# Nanobody design against an endonuclease from Candidatus Marinimicrobia

Target endonuclease: MRDFQFMFTVYIIQSEEGYVYVGQTNDMDRRLREHNSGHSCWTKRGNNWVLLYQENYETRVGAVRRERYFKTGIGRKWIYEVVLKYGS

Starting nanobody, numbered sequentially along the chain: QVQLVESGGGLVQAGGSLRLSCAASRSISSLLAIGWYRQAPGKQRELVADIFKRGGTNYADSVKGRFTIARDNAKNTAYLQMNSLKPEDTAVYYCNAVQRGRVATMLWGQGTQVTVSS

Predicted structure:
């Protein structure tokens, strides 16, 4: 079960309305369900959130740094160019 | 799954140049992005340069004007031209790519050592 070595996921989701959210979690399935059930403040205005991209990290420090990168100007450009333009 | 193999690393004097290569096992034109990160001992891995499927690029501020990323779709290879090298550029350089899928994911090469001596 080599795929279970990572404990932290940095992820990018998009709603059917086109809203985009970057987050990190140690349980992606639970977190996506929370977003889609309206139990998250930042994403409650969007519907039918779909996971578009994920990266896994062994440490919280690594995941936090990557999440912060995605919220910079360069990181937002990366999200647009890599994740959003191609959709799937 | 796409495999990435780096080459071109080595020992070089400050002010010198190296060209890193990243060969992909599949067509690089299908990758959403390909790029280079580096990690020096005791430091976290940091972005060096990205090139996107549509040709746009990003560079870390510390390498702008000195490093150039390019890709050659016919050879399935991405390149990082590193000029005016400094001792602080010493690191393991990793090629990476973003593979298309239901959920896009990032793939990494095994790394190549670059050592810049003063």
């Amino acid at each position: 079960m080599r795929d279970f070595q990572f404990m932290f996921t940095v992820y990018i989701i998009q709603s059917e309305e086109g809203y985009v959210y970057v987050g990190q979690t140690n349980d992606m399935d639970r977190r996506l369900r929370e977003h889609n059930s309206g139990h998250s403040c930042w994403t409650k205005r969007g519907n039918n959130w779909v996971l578009l991209y994920q990266e896994n990290y062994e440490t919280r420090v690594g995941a936090v740094r990557r999440e912060r990168y995605f919220k910079t100007g360069i990181g937002r450009k990366w999200i647009y160019e890599v994740v959003l333009k191609y959709g799937s | 799954q796409v495999q990435l193999v780096e080459s071109g690393g080595g020992l070089v004097q400050a002010g010198g140049s190296l060209r890193l290569s990243c060969a992909a096992s599949r067509s690089i034109s299908s990758l959403l992005a390909i790029g280079w990160y580096r990690q020096a001992p005791g430091k976290q891995r940091e972005l060096v340069a990205d090139i996107f499927k549509r040709g746009g690029t990003n560079y870390a501020d510390s390498v702008k004007g000195r490093f150039t990323i390019a890709r050659d779709n016919a050879k399935n290879t991405a390149y990082l031209q590193m000029n005016s090298l400094k001792p602080e550029d010493t690191a393991v350089y990793y090629c990476n790519a973003v593979q298309r899928g239901r959920v896009a994911t990032m793939l990494w090469g095994q790394g190549t050592q670059v050592t810049v001596s003063s």

All structures and binding outcomes described here were predicted by computation rather than measured.

## CDR1 and the target's V82

The first step applied L32V to the binder, and predicted binding went down. In the starting design, L32 of CDR1 rested against the target's V82 and Y86. The variant could not be placed reliably, so its contacts were unknown. Valine is one carbon shorter than leucine and branches closer to the backbone, so it may have fitted this hydrophobic patch less well. The starting design remained the parent sequence, the best design so far and the basis for the next step.

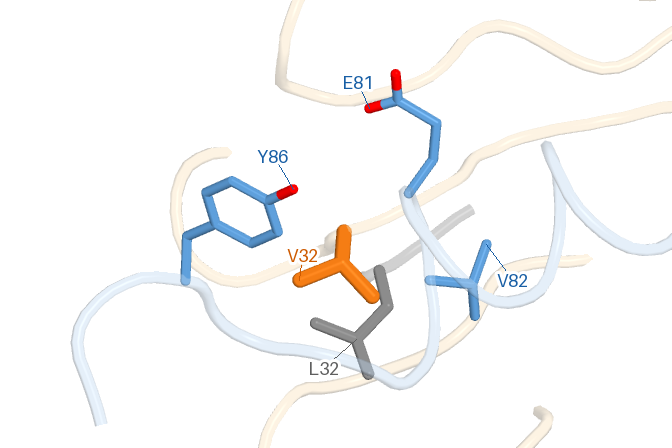
L32V near the target's E81, V82 and Y86, with the old side chain in gray, the new one in orange and target residues in blue. The close-ups each come from a single predicted structure, whose polar contacts are dashed; the text goes by what most predictions agree on, which may be fewer bonds.

In the calculations, the neighboring mutation A33K appeared to compromise binding severely. The binder's A33 had held its methyl group against the target's V82, and no dependable model of the lysine variant emerged. A long, charged side chain probably needed more room, and more access to water, than this spot allowed. The parent sequence kept alanine.

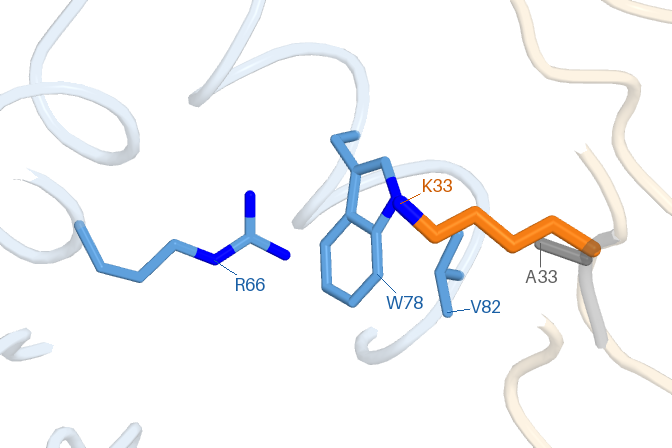
A33K, with the variant laid onto the earlier design's pose, near the target's R66, W78 and V82.

## CDR3 and the target's strand

Benchmarked against the parent sequence, the A104V variant ranked far lower for predicted binding. A104 in CDR3 had formed backbone-to-backbone hydrogen bonds with the target's L52 and Q54, the kind of pairing that joins strands in a sheet. The variant's placement was uncertain. Valine generally suits strands and has the same backbone groups as alanine, so the contacts did not explain the loss. The mutation was dropped.

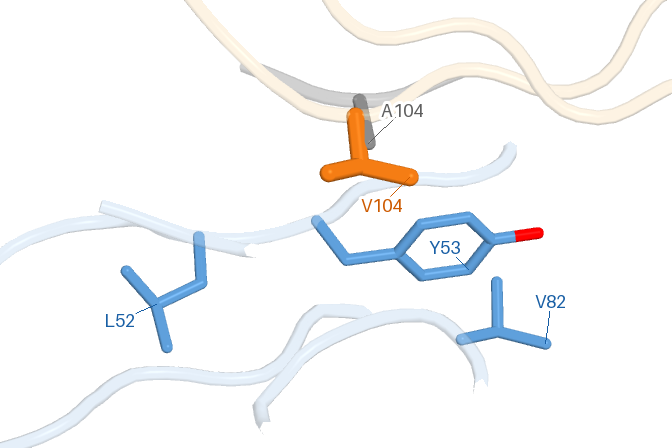
A104V beside the target's L52, Y53 and V82.

## CDR2 and the target's C-terminal region

In terms of predicted binding, R54G was an improvement over the parent sequence. R54 in CDR2 had donated a hydrogen bond to the target's Y86, but it also lay against the target's K85, bringing two positive charges together. Glycine removed that pairing and still bonded to Y86 through its backbone. Elsewhere, the binder's D50 gained a hydrogen bond to the target's W78. Relief of charge repulsion was a plausible reason for the gain, and R54G entered the parent sequence.

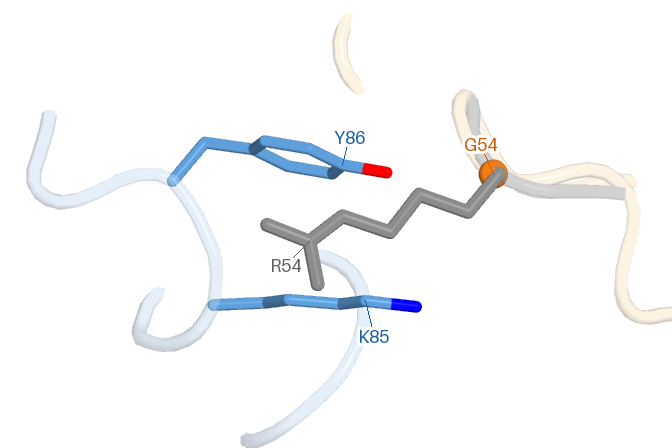
R54G next to the target's K85 and Y86.

When G54L and N58K were applied together, predicted binding fell sharply. The binder's G54 had provided the backbone bond to the target's Y86, while its N58 only grazed the target's I74. The double variant had no trustworthy placement. Leucine may have restricted a loop that benefited from glycine's flexibility, or lysine may have been repelled by the target's K77. The two effects could not be separated, and neither mutation was kept.

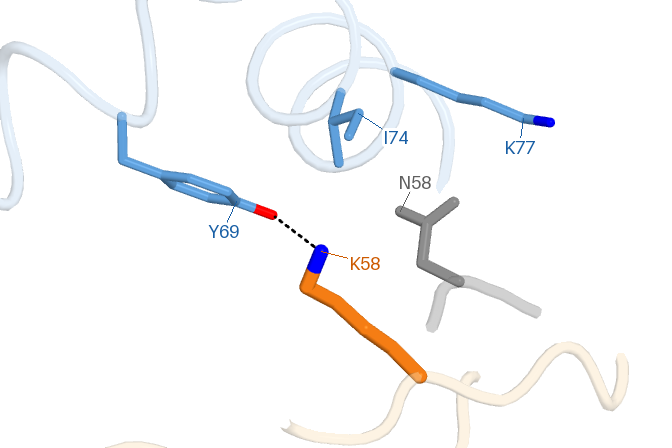
N58K near the target's Y69, I74 and K77.

## CDR1 and the target's Y86

L32V, now modelled in the parent sequence carrying G54, again appeared to compromise binding. This time the contacts could be read: valine touched the target's V82 and Y86, as leucine had, and the binder's R100 gained contact with Y86. However, the binder's A33 lost the target's V82, its V98 lost the target's Y53, and its A104 lost the backbone bond to the target's Q54. The shorter side chain may have kept its own partners at the cost of unsettling nearby contacts. Leucine stayed.

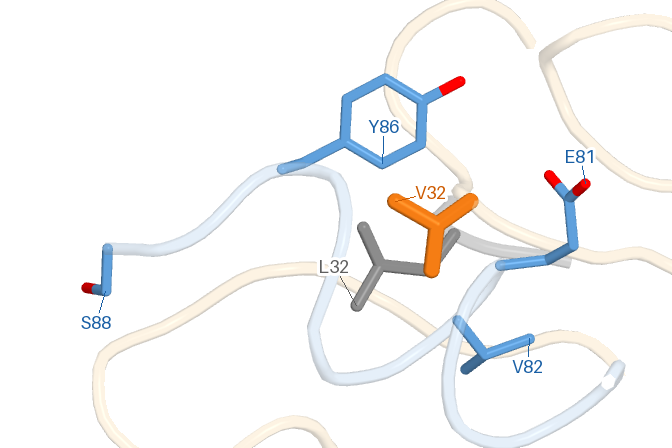
L32V with the target's E81, V82, Y86 and S88.

## The base of CDR2

Compared with the parent sequence, the D50E variant ranked higher for predicted binding. At this position at the base of CDR2, both aspartate and glutamate accepted a hydrogen bond from the target's W78. The binder also lost the contact from its A33 to the target's V82 and the hydrogen bond from its framework Y37 to the target's R66, so the contacts alone did not account for the gain. Glutamate's extra methylene may have let the same acidic group reach the target more comfortably. D50E was carried forward.

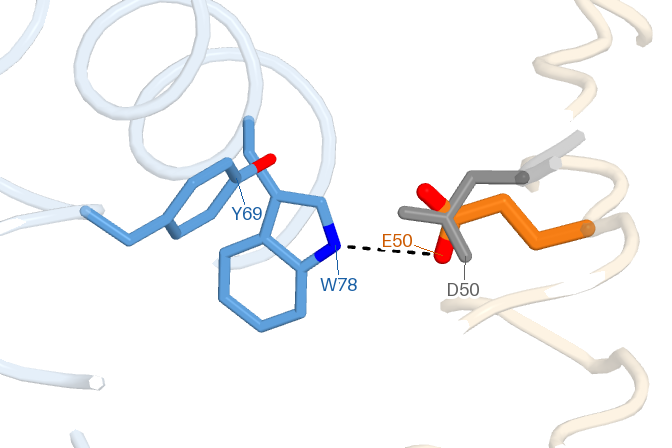
D50E near the target's Y69 and W78.

## CDR3 and the surface around the target's Y53 and W78

For predicted binding, A104W was a large setback relative to the parent sequence. Tryptophan touched the target's Y53 and G87 and bonded to the backbone of its V82, but the backbone pairing with the target's L52 and Q54 disappeared. The binder's V98 also lost the target's Y53, and its Q44 lost a hydrogen bond to the target's R65, although its T57 gained a backbone bond to the target's K77. The indole ring was probably too bulky to fit without displacing CDR3, and it was rejected.

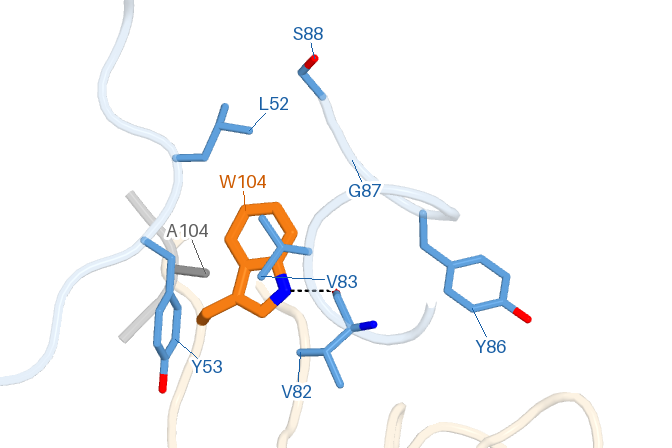
A104W among the target's L52, Y53, V82, V83, Y86 and G87.

With G56L and V98P applied together, predicted binding went up. G56 in CDR2 had made no consistent contact, whereas leucine lay against the target's I74 and K77. In CDR3, proline kept valine's contacts with the target's W78 and V82 but gave up Y53. The binder's E50 switched its hydrogen bond from the target's W78 to Y69, and its F52 lost the target's V82. Its framework Q44 traded a bond to the target's R65 for one to T59 and a contact with V61.

Leucine may have buried more hydrophobic surface, and proline may have stiffened CDR3 in a useful shape. Neither was tested alone, so the credit belonged to the pair, and both joined the parent sequence.

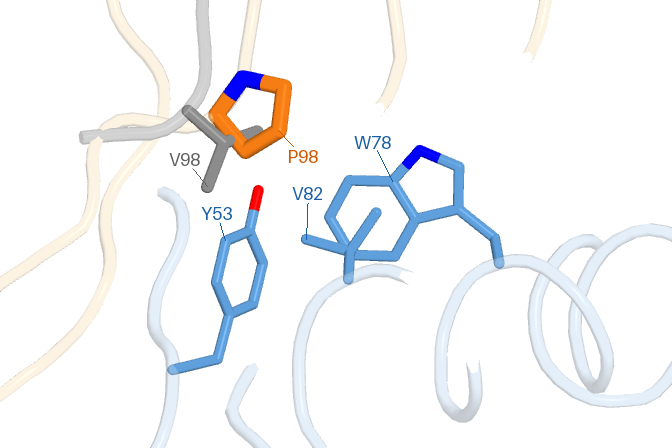
V98P beside the target's Y53, W78 and V82.

According to the calculations, T105L appeared to weaken binding greatly. T105 in CDR3 had only brushed the target's Y53 and Q54, and the leucine variant could not be positioned with confidence. Such light contacts did not explain so large a loss. Threonine favors extended backbones, so it may have supported the strand pairing made by the binder's adjacent residue 104. It was retained.

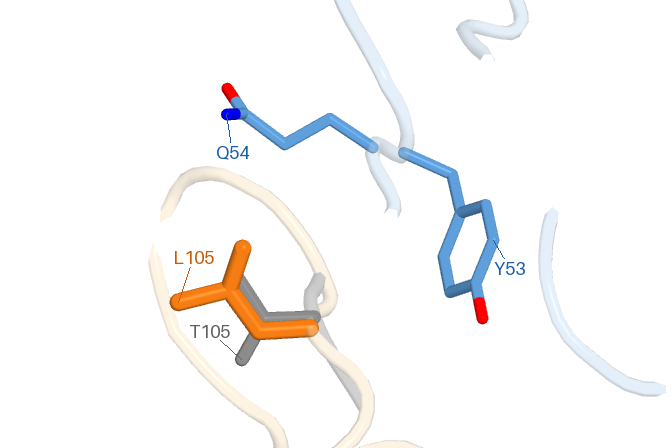
T105L near the target's Y53 and Q54.

## In and around CDR1 and CDR2

Set against the parent sequence, the I34M variant ranked about equally for predicted binding. Neither isoleucine nor methionine at this CDR1 position made a lasting contact with the target. The side chain here usually points into the nanobody's core, where one hydrophobic residue could plausibly replace another. The parent sequence was unchanged.

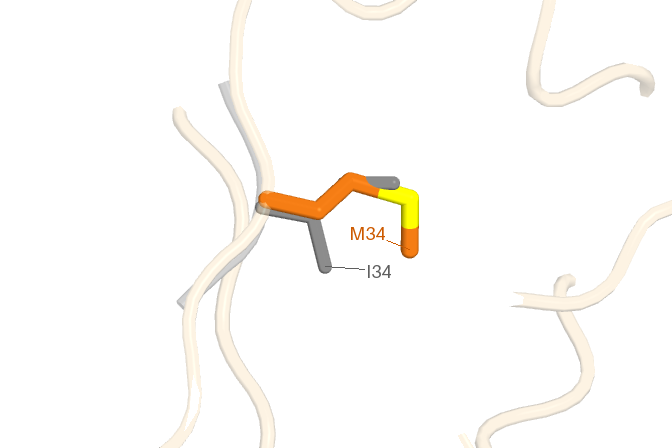
I34M, with no target residue close enough to be drawn.

In terms of predicted binding, the reversion E50D was a large loss. The binder's E50 had both hydrogen-bonded to the target's Y69 and rested against it, while aspartate kept only the hydrogen bond. The charge was identical, so side-chain length probably mattered, in agreement with the earlier D50E step. Glutamate stayed.

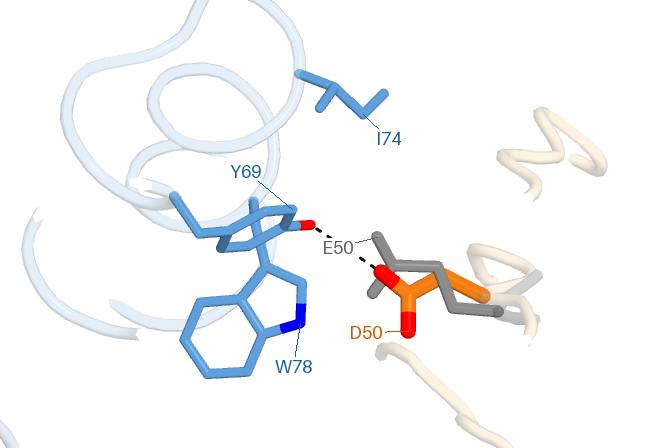
E50D with the target's Y69, I74 and W78.

When A33G and A104L were applied together, predicted binding went down. The binder's A33 had lightly touched the target's W78 and V82, and glycine made no regular contact. In CDR3, leucine preserved the backbone bonds to the target's L52 and Q54 and the contact with Y53, and also reached V82 and V83. Leucine may have crowded that site, or glycine may have loosened CDR1, but this step could not tell which. Both were discarded.

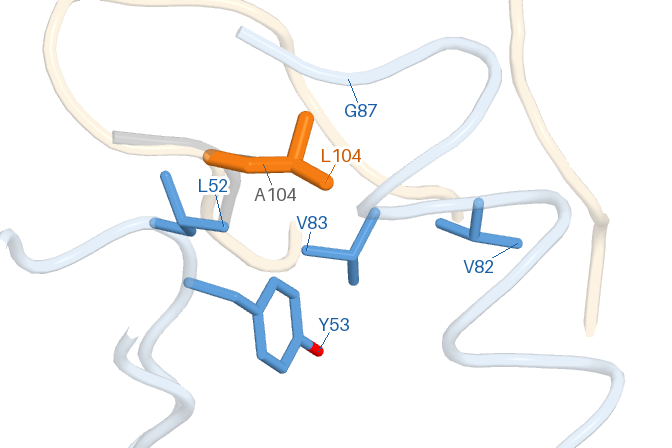
A104L beside the target's L52, Y53, V82, V83 and G87.

In the modelling, K53Y appeared to be neutral for binding. Neither lysine nor tyrosine at this CDR2 position engaged the target consistently, though the binder's adjacent F52 lost contact with the target's E81. An aromatic ring probably offered little without a surface to cover. The parent sequence kept lysine.

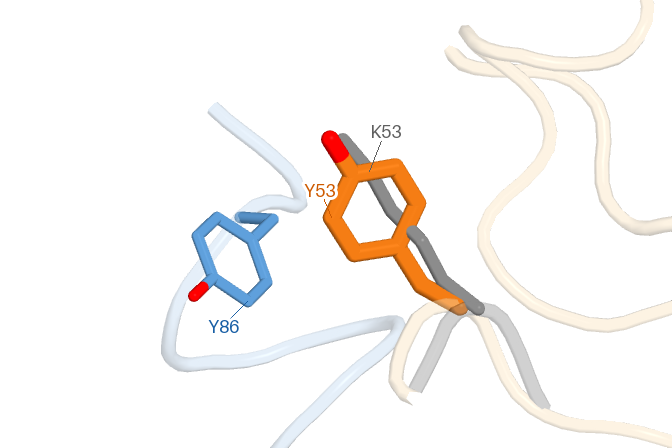
K53Y near the target's Y86.

## The central contacts of CDR2 and CDR3

Benchmarked against the current parent sequence, the A104V variant ranked higher for predicted binding. Like alanine, valine paired its backbone with the target's L52 and Q54 and touched Y53, and the binder's M106 now reached Y53 too. A small, branched side chain may have firmed up the strand pairing without crowding it. A104V was carried forward.

The same mutation had been strongly unfavorable in the starting design. Since then, the binder had acquired R54G, D50E, G56L and V98P, and one or more of these presumably changed how valine was accommodated. The value of a mutation depended on the sequence around it.

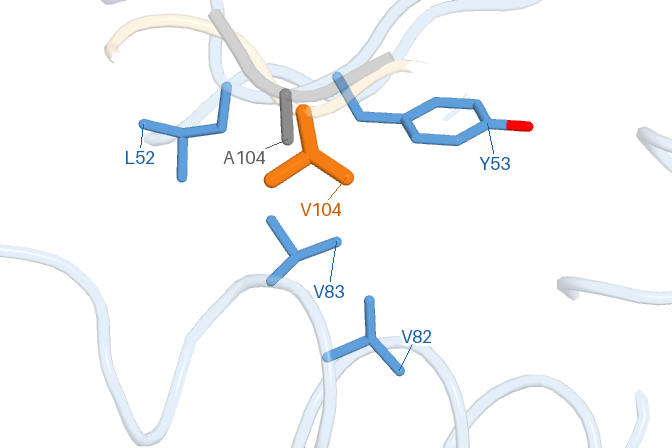
A104V with the target's L52, Y53, V82 and V83.

As for F52N, it was a major step backward in predicted binding. F52 in CDR2 had spread its ring across the target's I74, K77, W78 and E81. Asparagine still touched W78 and made hydrogen bonds to its backbone and to E81, but the whole binder shifted. Its L32 gained the target's G87, its A33 gained the target's W78, and its E50 formed a salt bridge with the target's R66 while losing the bond to Y69. The binder's Q44 came away from the target's V61 and R65. The new polar contacts apparently could not replace a broad nonpolar anchor, and phenylalanine stayed.

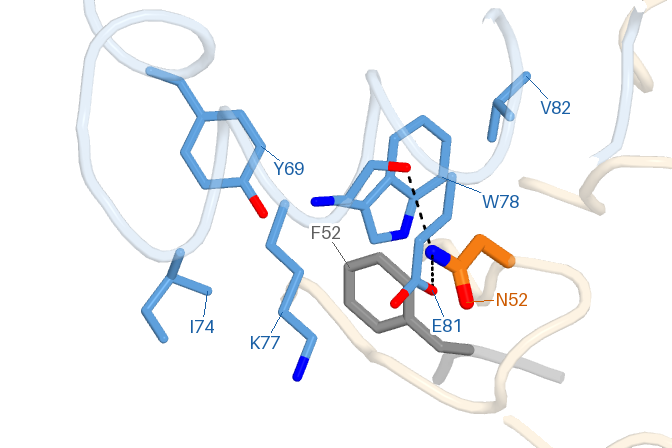
F52N among the target's Y69, I74, K77, W78, E81 and V82.

When V104Y was applied to the binder, predicted binding dropped steeply. Tyrosine kept the backbone bonds to the target's L52 and Q54 and the contact with Y53, and added V82, while the binder's M106 lost Y53. That modest change hardly explained the size of the drop. Together with the tryptophan result, however, it suggested that the site had too little room for an aromatic ring. Valine remained.

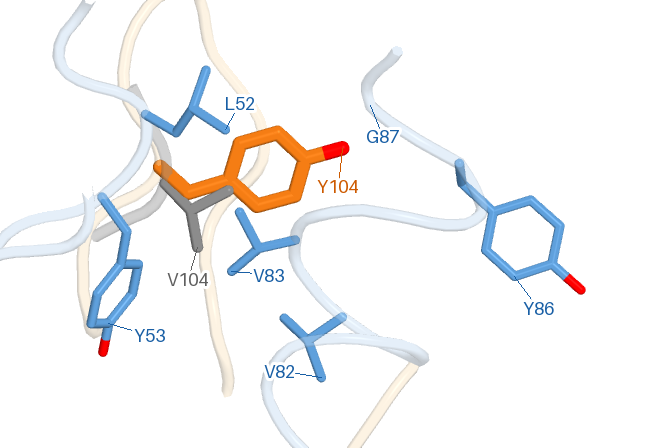
V104Y beside the target's L52, Y53, V82, V83, Y86 and G87.

## CDR1 and CDR3 around the target's V82

In the calculations, L32Y combined with R100Q appeared to leave binding about level. Tyrosine in CDR1 covered the target's V82 and Y86, as leucine had. In CDR3, R100 had only skimmed the target's Y86, whereas glutamine bonded to the backbone of V82. The binder's A33 also gained contact with the target's W78. Both mutations may have been tolerated, or their effects may have cancelled. Neither was adopted.

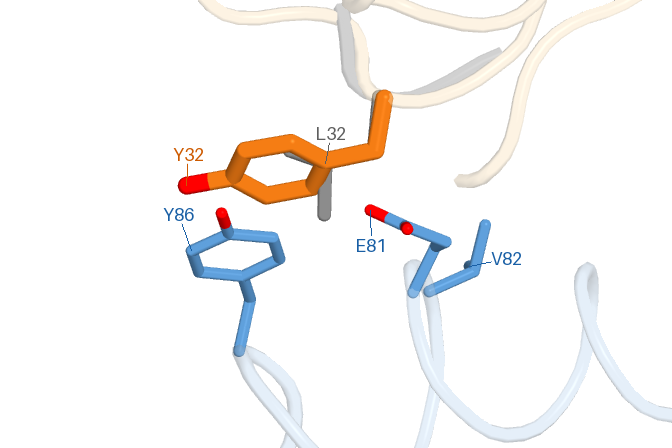
L32Y near the target's E81, V82 and Y86.

Measured only in the model against the parent sequence, the P98I variant ranked far lower for binding. The binder's P98 had nestled against the target's W78 and V82, and the isoleucine variant yielded no reliable arrangement. Hydrophobicity alone was evidently insufficient. Since valine had also occupied this site, isoleucine may have been too large, or CDR3 may have come to depend on proline's rigidity. Proline was kept.

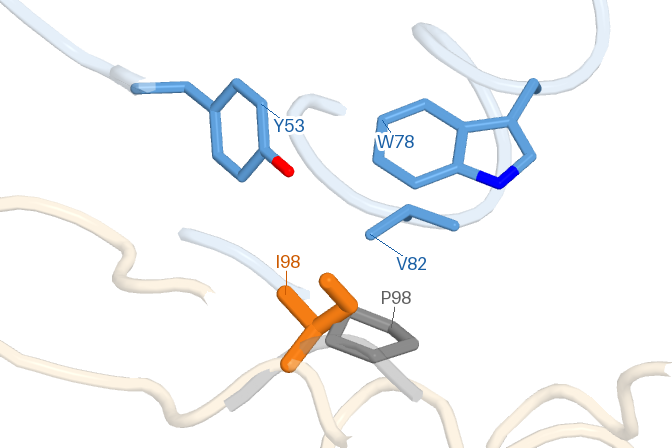
P98I beside the target's Y53, W78 and V82.

## The complete interface

The best design carried D50E, R54G, G56L, V98P and A104V. It ranked far above the starting design for predicted binding, and its interface was modelled with confidence.

Final nanobody: QVQLVESGGGLVQAGGSLRLSCAASRSISSLLAIGWYRQAPGKQRELVAEIFKGGLTNYADSVKGRFTIARDNAKNTAYLQMNSLKPEDTAVYYCNAPQRGRVVTMLWGQGTQVTVSS

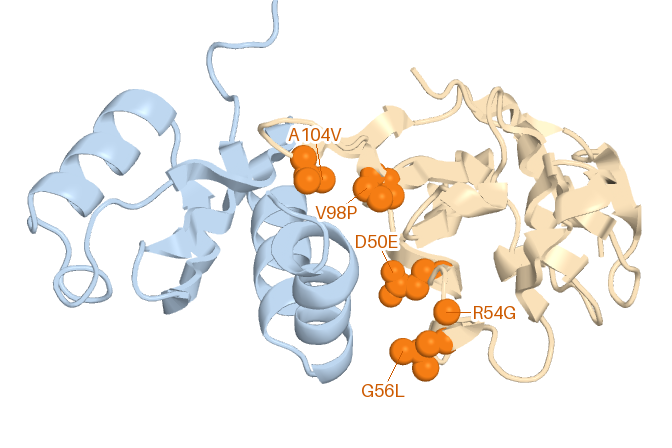
The whole final complex, with the target in pale blue, the binder in pale orange and the side chains that differ from the start as orange spheres.

The predictions favored nonpolar cover over the target's helical surface from I74 to V82. The binder supplied it with an aromatic F52, with L56 and P98, which were favored as a pair, and with L32 reaching V82 and Y86, where leucine did better than valine. Beside the target's Y69, binder position 50 was best served by the longer acid, glutamate, with framework L47 also touching that tyrosine.

Along the target's strand, the predictions favored backbone pairing between binder position 104 and the target's L52 and Q54. A small side chain suited that position, with valine preferred only in the later parent sequence. The binder's V103 and M106 flanked it against the target's Y53, and T105 was worth preserving. At the margins, the binder's framework Q44 and W108 hydrogen-bonded to the target's T59 and E55, respectively.

The predictions disfavored arginine relative to glycine at binder position 54, near the target's K85. They also argued against lysine at binder position 33, asparagine at 52, isoleucine at 98, leucine at 105 and aromatic rings at 104. Overall, they favored side chains sized to their sites, since extra contacts often accompanied weaker predicted binding.